Client: The target is a response regulatory domain-containing protein from Sphingomonadales: MYLVEDDEAVARSLMVLLQMRDLKVDHFASADAFLRRRPQLPRGCVLLDVCLPGMDGLSALRELRRQSCDWPVIMMTGHAEFDLEVDAKRLGATKILEKPFAPDVLFAELDEVLGLVVA

The starting nanobody, numbered sequentially along its chain, is: QVQLQESGGGLVQAGGSLRLSCKASGIIVSENLMTWYRQAPGKERELVALILNTGFTATVDSVKGRFTISRDNVQNTVYLEMNNLKPEDTAVYYCNAFVYKTLDDYWGQGTQVTVSS

This is the structural model for those sequences.
Amino acid sequence: MYLVEDDEAVARSLMVLLQMRDLKVDHFASADAFLRRRPQLPRGCVLLDVCLPGMDGLSALRELRRQSCDWPVIMMTGHAEFDLEVDAKRLGATKILEKPFAPDVLFAELDEVLGLVVA
Amino acid sequence: QVQLQESGGGLVQAGGSLRLSCKASGIIVSENLMTWYRQAPGKERELVALILNTGFTATVDSVKGRFTISRDNVQNTVYLEMNNLKPEDTAVYYCNAFVYKTLDDYWGQGTQVTVSS
Repeated sequence: MYLVEDDEAVARSLMVLLQMRDLKVDHFASADAFLRRRPQLPRGCVLLDVCLPGMDGLSALRELRRQSCDWPVIMMTGHAEFDLEVDAKRLGATKILEKPFAPDVLFAELDEVLGLVVA
Repeated sequence: QVQLQESGGGLVQAGGSLRLSCKASGIIVSENLMTWYRQAPGKERELVALILNTGFTATVDSVKGRFTISRDNVQNTVYLEMNNLKPEDTAVYYCNAFVYKTLDDYWGQGTQVTVSS
């Protein structure tokens, strides 16, 4: 899976938490860096921060969908406002998480998105 | 100036228990990301357990239910309680501190845990 997060302390904590779940995570410090690499990357879930320097996360999601990329996207935001939720859902975000979120909430959403629940 | 000192390792028979300690100086364990790693001979260092500054704890699946990470903020020490030890738990155990404010990692020198059959 992929993590798009510019705050290195947040990124480190998320990467270690995801590694506890045996998830292989590639980290990108900007949306631009991720979008440049995406055509050469295998399909995966994207954990995408809304507040990024340069291109923000919502603009990155819009660009992904413009490129016909249907990868699962989980947005992370410090402020979950109604307008943000509407725009993200219209662009096909799978989930929106308001920071700070409990790690158990993140794991539950990933289990659902990645189909890790045993039938 | 930042120092991590692991202790509590040793030789134990399978099914036994040990408690590892990581005493920190120069940082506050409750304000940072504290992690236990282990490295068996000929293998890569692997993640074992973490405790976040918020107090959230997690362990890898291979030790779930047997290992517990905790901390004592008065003693500025992180613990790894290891129960029902198995020979495959044999490794050097390392304490790591990731300091959020500086983005630096600090490592202890490690403590050997040997589990005999």

Consultant: Every structure and binding outcome here comes from computation rather than experiment.

Client: What does p.Phe98Tyr do in the nanobody's CDR3?

Consultant: Phe98 rests against the target's Ala9 and Arg12. The edit is computed to be favorable and becomes the baseline. Tyrosine keeps both contacts, while the binder's Phe56 gains target Phe101 and Ala102 and, along with binder Leu52, leaves target Leu17. The benefit may come from this resettling.

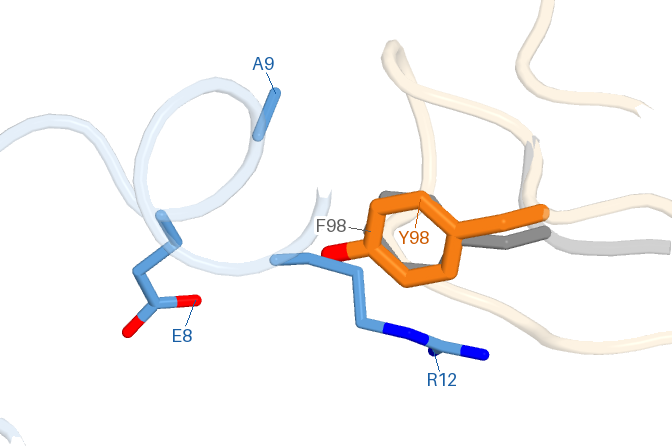
The p.Phe98Tyr site, with the old side chain gray, the new one orange, and target Glu8, Ala9 and Arg12 blue. Each close-up shows one of several predicted models, with close polar atoms joined by dashes; the discussion ignores those that don't recur across predictions.

Client: How about p.Ala58Ile in CDR2?

Consultant: Ala58 touches the target's Met20 and Pro103. The variant is predicted to bind far more weakly, and no reliable pose emerges. A bulky, branched side chain probably crowds this spot.

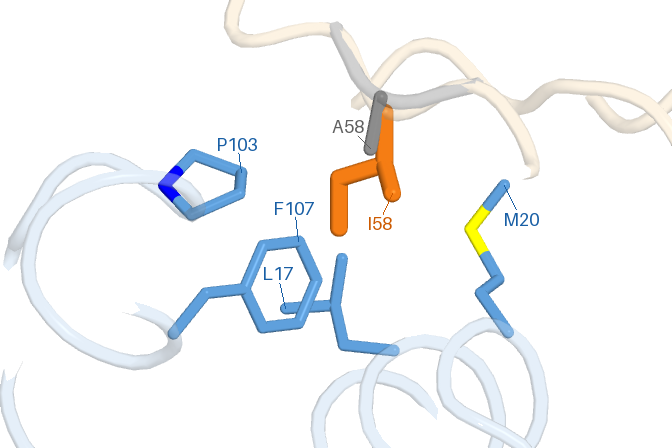
The p.Ala58Ile variant overlaid on the earlier pose, near target Leu17, Met20, Pro103 and Phe107.

Client: What happens with p.Tyr98Ile?

Consultant: The baseline's tyrosine lies against target Ala9 and Arg12. This edit is computed to be unfavorable. Isoleucine retains only Arg12, and binder Lys64 approaches the similarly charged target Arg21. A flat ring seems better at spanning the two helix residues.

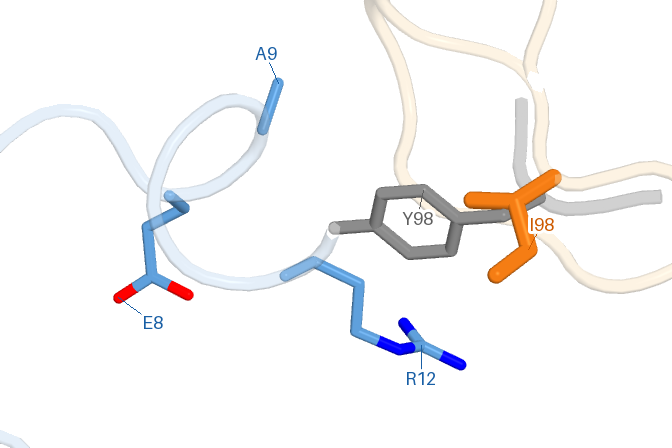
The p.Tyr98Ile site with target Glu8, Ala9 and Arg12.

Client: And p.Leu50Ile, in CDR2?

Consultant: Leu50 meets a hydrophobic patch of target Val16, Leu17 and Met20. Predicted binding is essentially unchanged, so leucine stays. Isoleucine gives up Leu17, and binder Ala58 loses target Met20, suggesting that neither contact is essential.

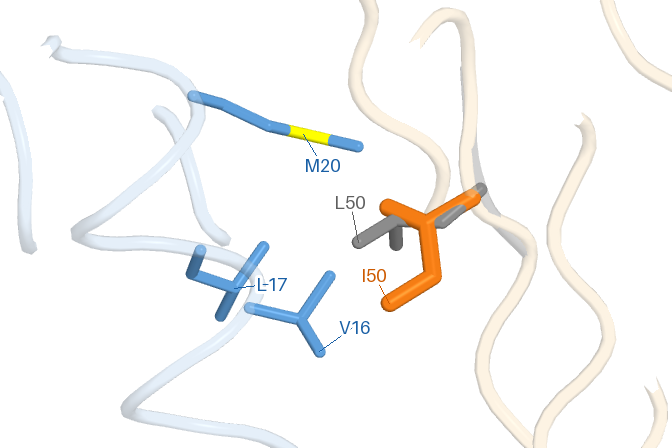
The p.Leu50Ile site with target Val16, Leu17 and Met20.

Client: What does p.Asp105Tyr do in CDR3?

Consultant: Asp105 forms a salt bridge with the target's Arg12. Replacing it is computed to be strongly unfavorable, leaving the binder's placement uncertain. Tyrosine is bigger and uncharged, and either difference could be responsible.

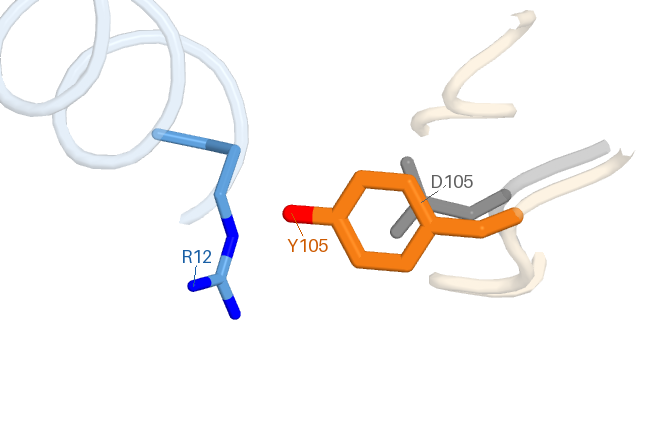
The p.Asp105Tyr site with target Arg12.

Client: What about p.Asp105Lys?

Consultant: This replaces the same acidic partner of target Arg12. The variant is predicted to bind much more weakly and has no dependable pose. Lysine cannot make the salt bridge and would likely repel the arginine.

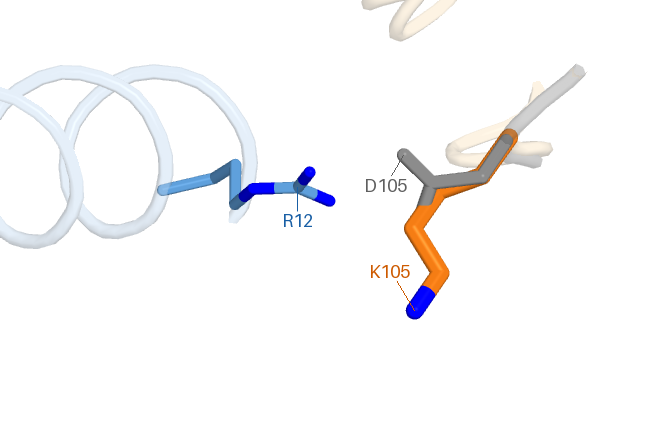
The p.Asp105Lys variant superimposed on the earlier pose, beside target Arg12.

Client: How does p.Tyr100Met fare, also in CDR3?

Consultant: Tyr100 contacts target Ala9 and hydrogen-bonds to target Ser13. With methionine, the design is predicted to bind more tightly and becomes the baseline. The Ala9 contact survives, though the hydrogen bond goes and binder Lys64 nears target Arg21. These contacts don't explain the gain, but a flexible nonpolar chain may fit the helix more comfortably.

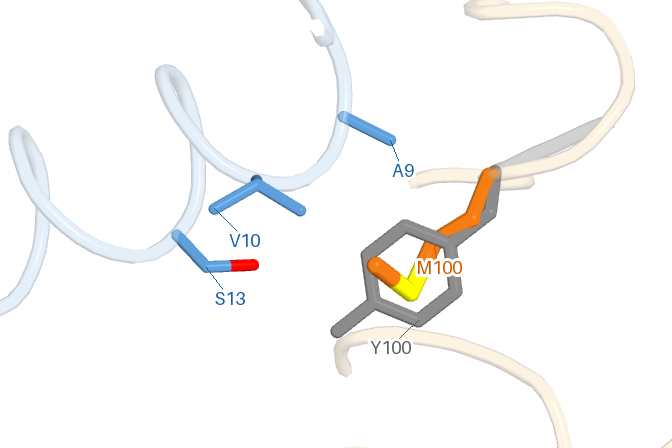
The p.Tyr100Met site with target Ala9, Val10 and Ser13.

Client: What comes of p.Asp105Ala?

Consultant: Asp105 still pairs with target Arg12 in the baseline. The trial is computed to be highly unfavorable, with no trustworthy pose. Alanine adds neither bulk nor positive charge, so losing the carboxylate is the likeliest problem shared by all three replacements.

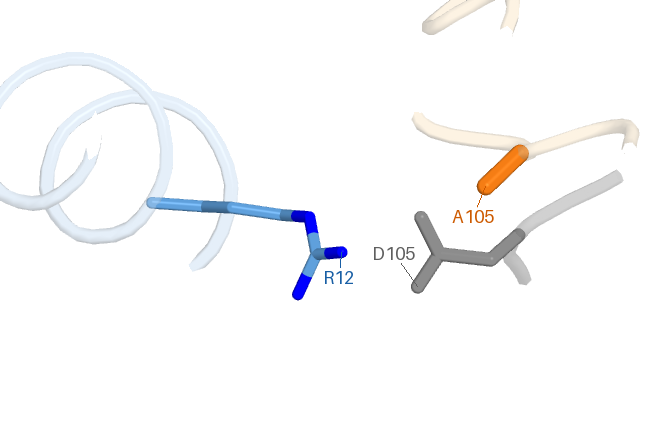
The p.Asp105Ala site with target Arg12.

Client: And p.Phe56Thr in CDR2?

Consultant: Phe56 covers target Pro100, Phe101 and Ala102 in a loop, plus Pro103 in the adjoining helix. The threonine variant is predicted to bind far more weakly and cannot be placed with confidence. A small polar side chain presumably cannot replace the ring's broad nonpolar face.

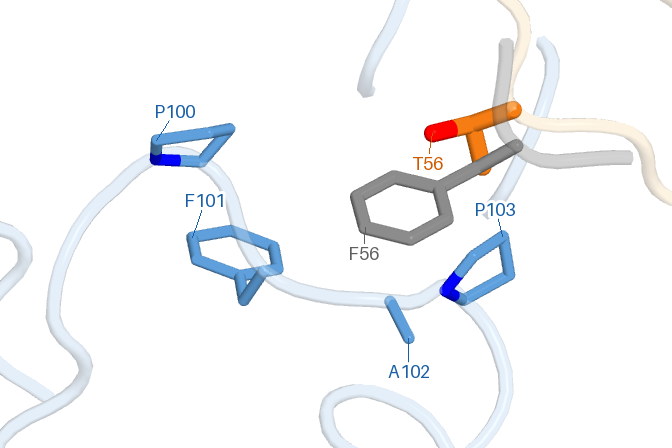
The p.Phe56Thr site with target Pro100, Phe101, Ala102 and Pro103.

Client: What about nearby p.Leu52Ile?

Consultant: Leu52 only grazes target Ser13, Leu17 and Pro103. The swap is computed to be very unfavorable. Isoleucine just brushes Ser13, but losing such faint contacts hardly explains so large an effect. Branching next to the backbone might disturb CDR2's shape.

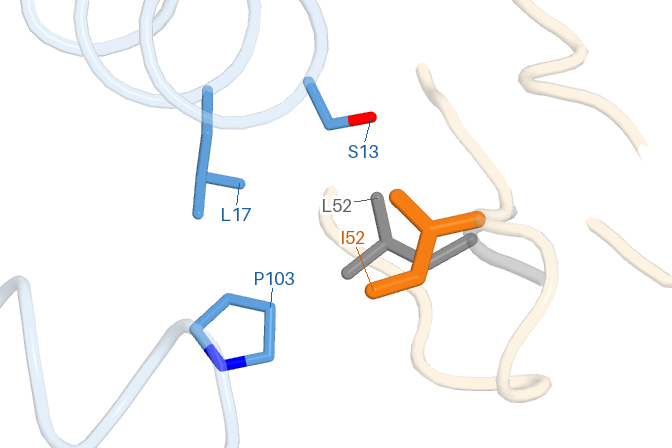
The p.Leu52Ile site with target Ser13, Leu17 and Pro103.

Client: What does p.Leu50Val do?

Consultant: Leu50 sits on target Val16, Leu17 and Met20. This variant is predicted to bind more tightly, and it takes over as the baseline. Valine keeps Val16 and Met20, while binder Leu33 gains target Arg12 and Ser13, and binder Leu47 gains target Met20. Isoleucine also drops Leu17 but brings no benefit, so valine's smaller size probably lets its neighbors settle closer.

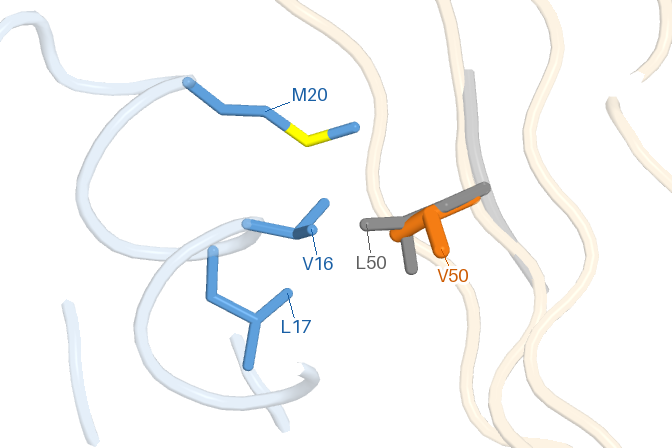
The p.Leu50Val site with target Val16, Leu17 and Met20.

Client: How about p.Leu33Trp in CDR1?

Consultant: Leu33 now nestles against target Arg12 and Ser13. Tryptophan is computed to be strongly unfavorable, and the complex has no convincing arrangement. Its double ring is probably too large to fit against the helix.

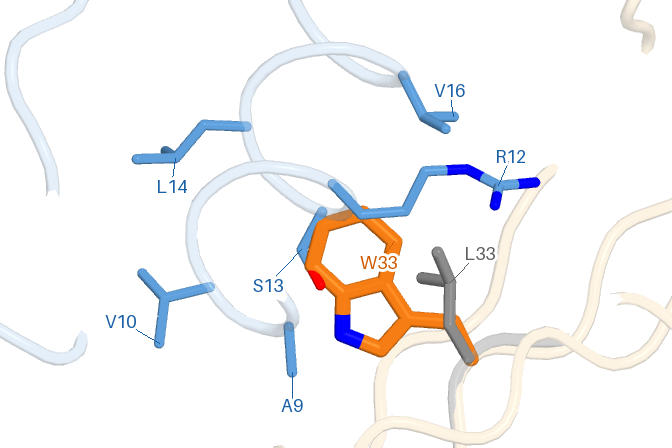
The p.Leu33Trp variant laid over the earlier pose, with target Ala9, Val10, Arg12, Ser13, Leu14 and Val16.

Client: And p.Leu33Gly?

Consultant: That removes the side chain touching target Arg12 and Ser13. The design is predicted to bind much more weakly, again without a reliable pose. Glycine may leave a gap or loosen the backbone.

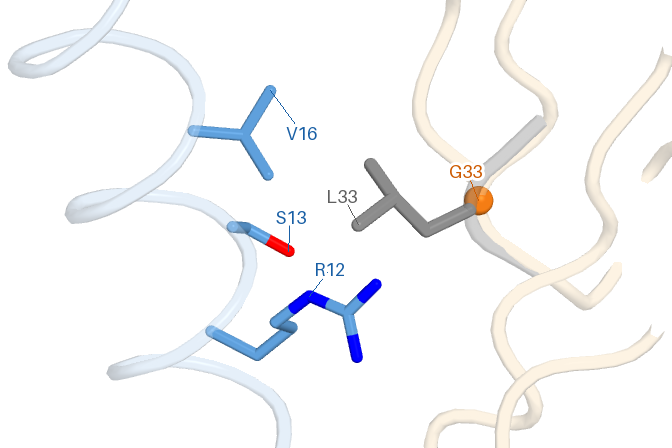
The p.Leu33Gly variant overlaid on the earlier pose, near target Arg12, Ser13 and Val16.

Client: What happens with p.Leu33His?

Consultant: It replaces the same leucine beside target Arg12 and Ser13. The edit is computed to be highly unfavorable, and the pose is uncertain. Histidine is nearer leucine's size but flat and polar, so the three trials together suggest a need for moderate, aliphatic bulk.

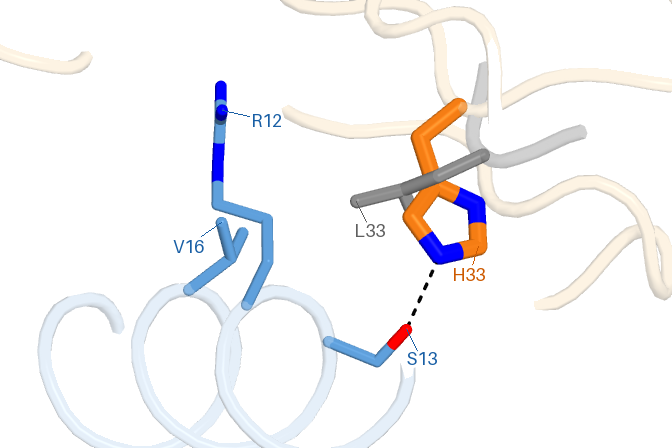
The p.Leu33His site with target Arg12, Ser13 and Val16.

Client: What about p.Ala58Gln?

Consultant: In the current baseline, Ala58 touches target Pro103 and Phe107. The variant is predicted to bind more weakly. Glutamine reaches Leu17, Met20 and Phe107 but loses Pro103. It touches more residues, yet its polar amide likely suits these greasy surroundings poorly.

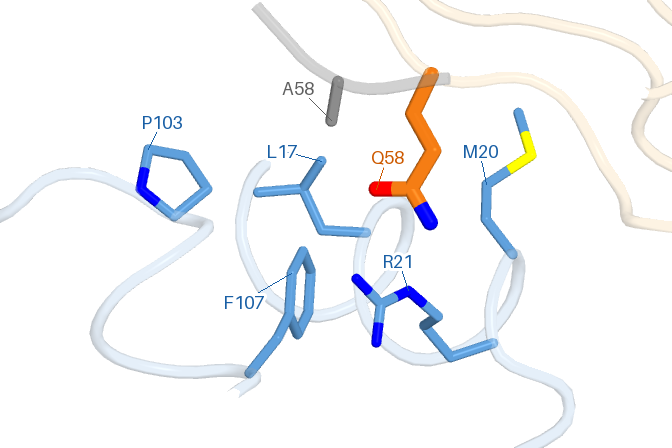
The p.Ala58Gln site with target Leu17, Met20, Arg21, Pro103 and Phe107.

Client: And p.Ala58Gly?

Consultant: This deletes the methyl group contacting target Pro103 and Phe107, and it is computed to be very unfavorable. Glycine only skims target Met20. Binder Phe56 trades target Pro100 and Phe101 for Leu17 and Met20, binder Leu52 gains target Leu17, and binder Leu33 loses target Ser13. Alanine seems just large enough to hold CDR2 in place without crowding it.

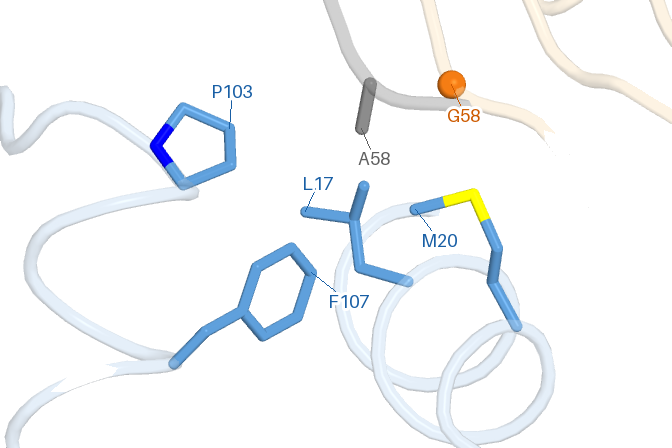
The p.Ala58Gly site with target Leu17, Met20, Pro103 and Phe107.

Client: How does p.Tyr98Gln fare?

Consultant: Tyr98 still spans target Ala9 and Arg12. The glutamine variant is predicted to bind far more weakly. It keeps only Arg12, which binder Leu33 no longer touches. As with isoleucine, the Ala9 contact disappears, supporting a preference for an aromatic ring.

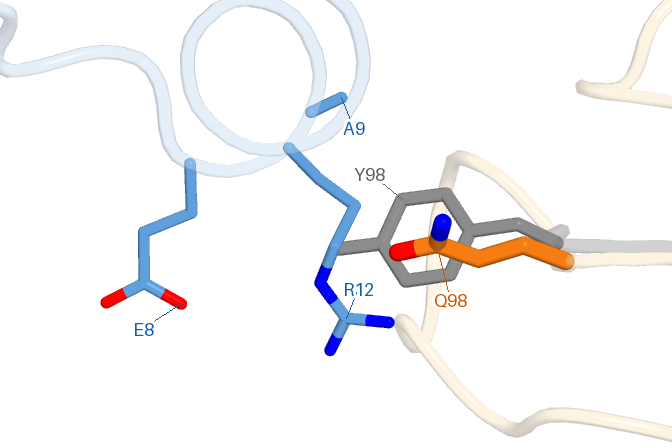
The p.Tyr98Gln site with target Glu8, Ala9 and Arg12.

Client: Which design comes out best overall?

Consultant: The one carrying p.Phe98Tyr, p.Tyr100Met and p.Leu50Val. It is predicted to bind far more tightly than the starting nanobody, with a confidently modelled interface.

Its sequence is: QVQLQESGGGLVQAGGSLRLSCKASGIIVSENLMTWYRQAPGKERELVAVILNTGFTATVDSVKGRFTISRDNVQNTVYLEMNNLKPEDTAVYYCNAYVMKTLDDYWGQGTQVTVSS

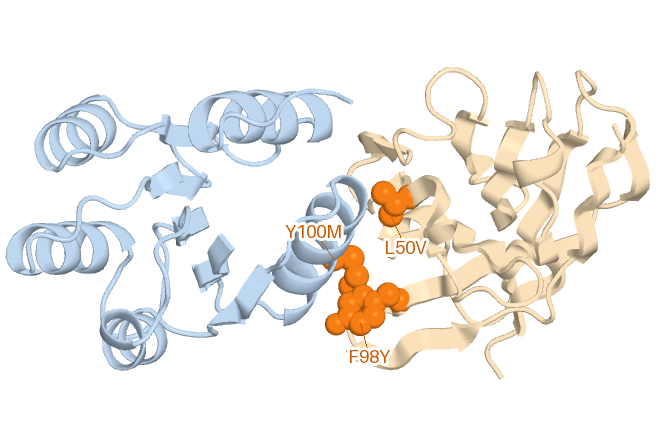
The final complex, with the target pale blue, the binder pale orange, and side chains that differ from the start as orange spheres.

Client: So what does this target want from a binder?

Consultant: The predictions favor one salt bridge supported by closely fitted, mostly nonpolar packing. Around target Ala9, Arg12 and Ser13, they favor the binder's acidic Asp105, an aromatic at 98, preferably tyrosine, methionine over tyrosine at 100, and leucine at 33.

On target Val16 and Met20, they favor a compact valine at binder position 50. The binder's framework residues Leu47 and Val60 also touch this patch, and its Leu103 meets target Glu8 and Ala9, though no trial tests those three.

The target's stretch from Pro100 to Pro103 suits the binder's broad Phe56 ring, with Thr54 alongside and little Ala58 against target Pro103 and Phe107.

In the binder, the predictions argue against removing the charge at 105, giving up the rings at 56 or 98, enlarging or shrinking the side chains at 33 or 58, and even swapping Leu52 for isoleucine.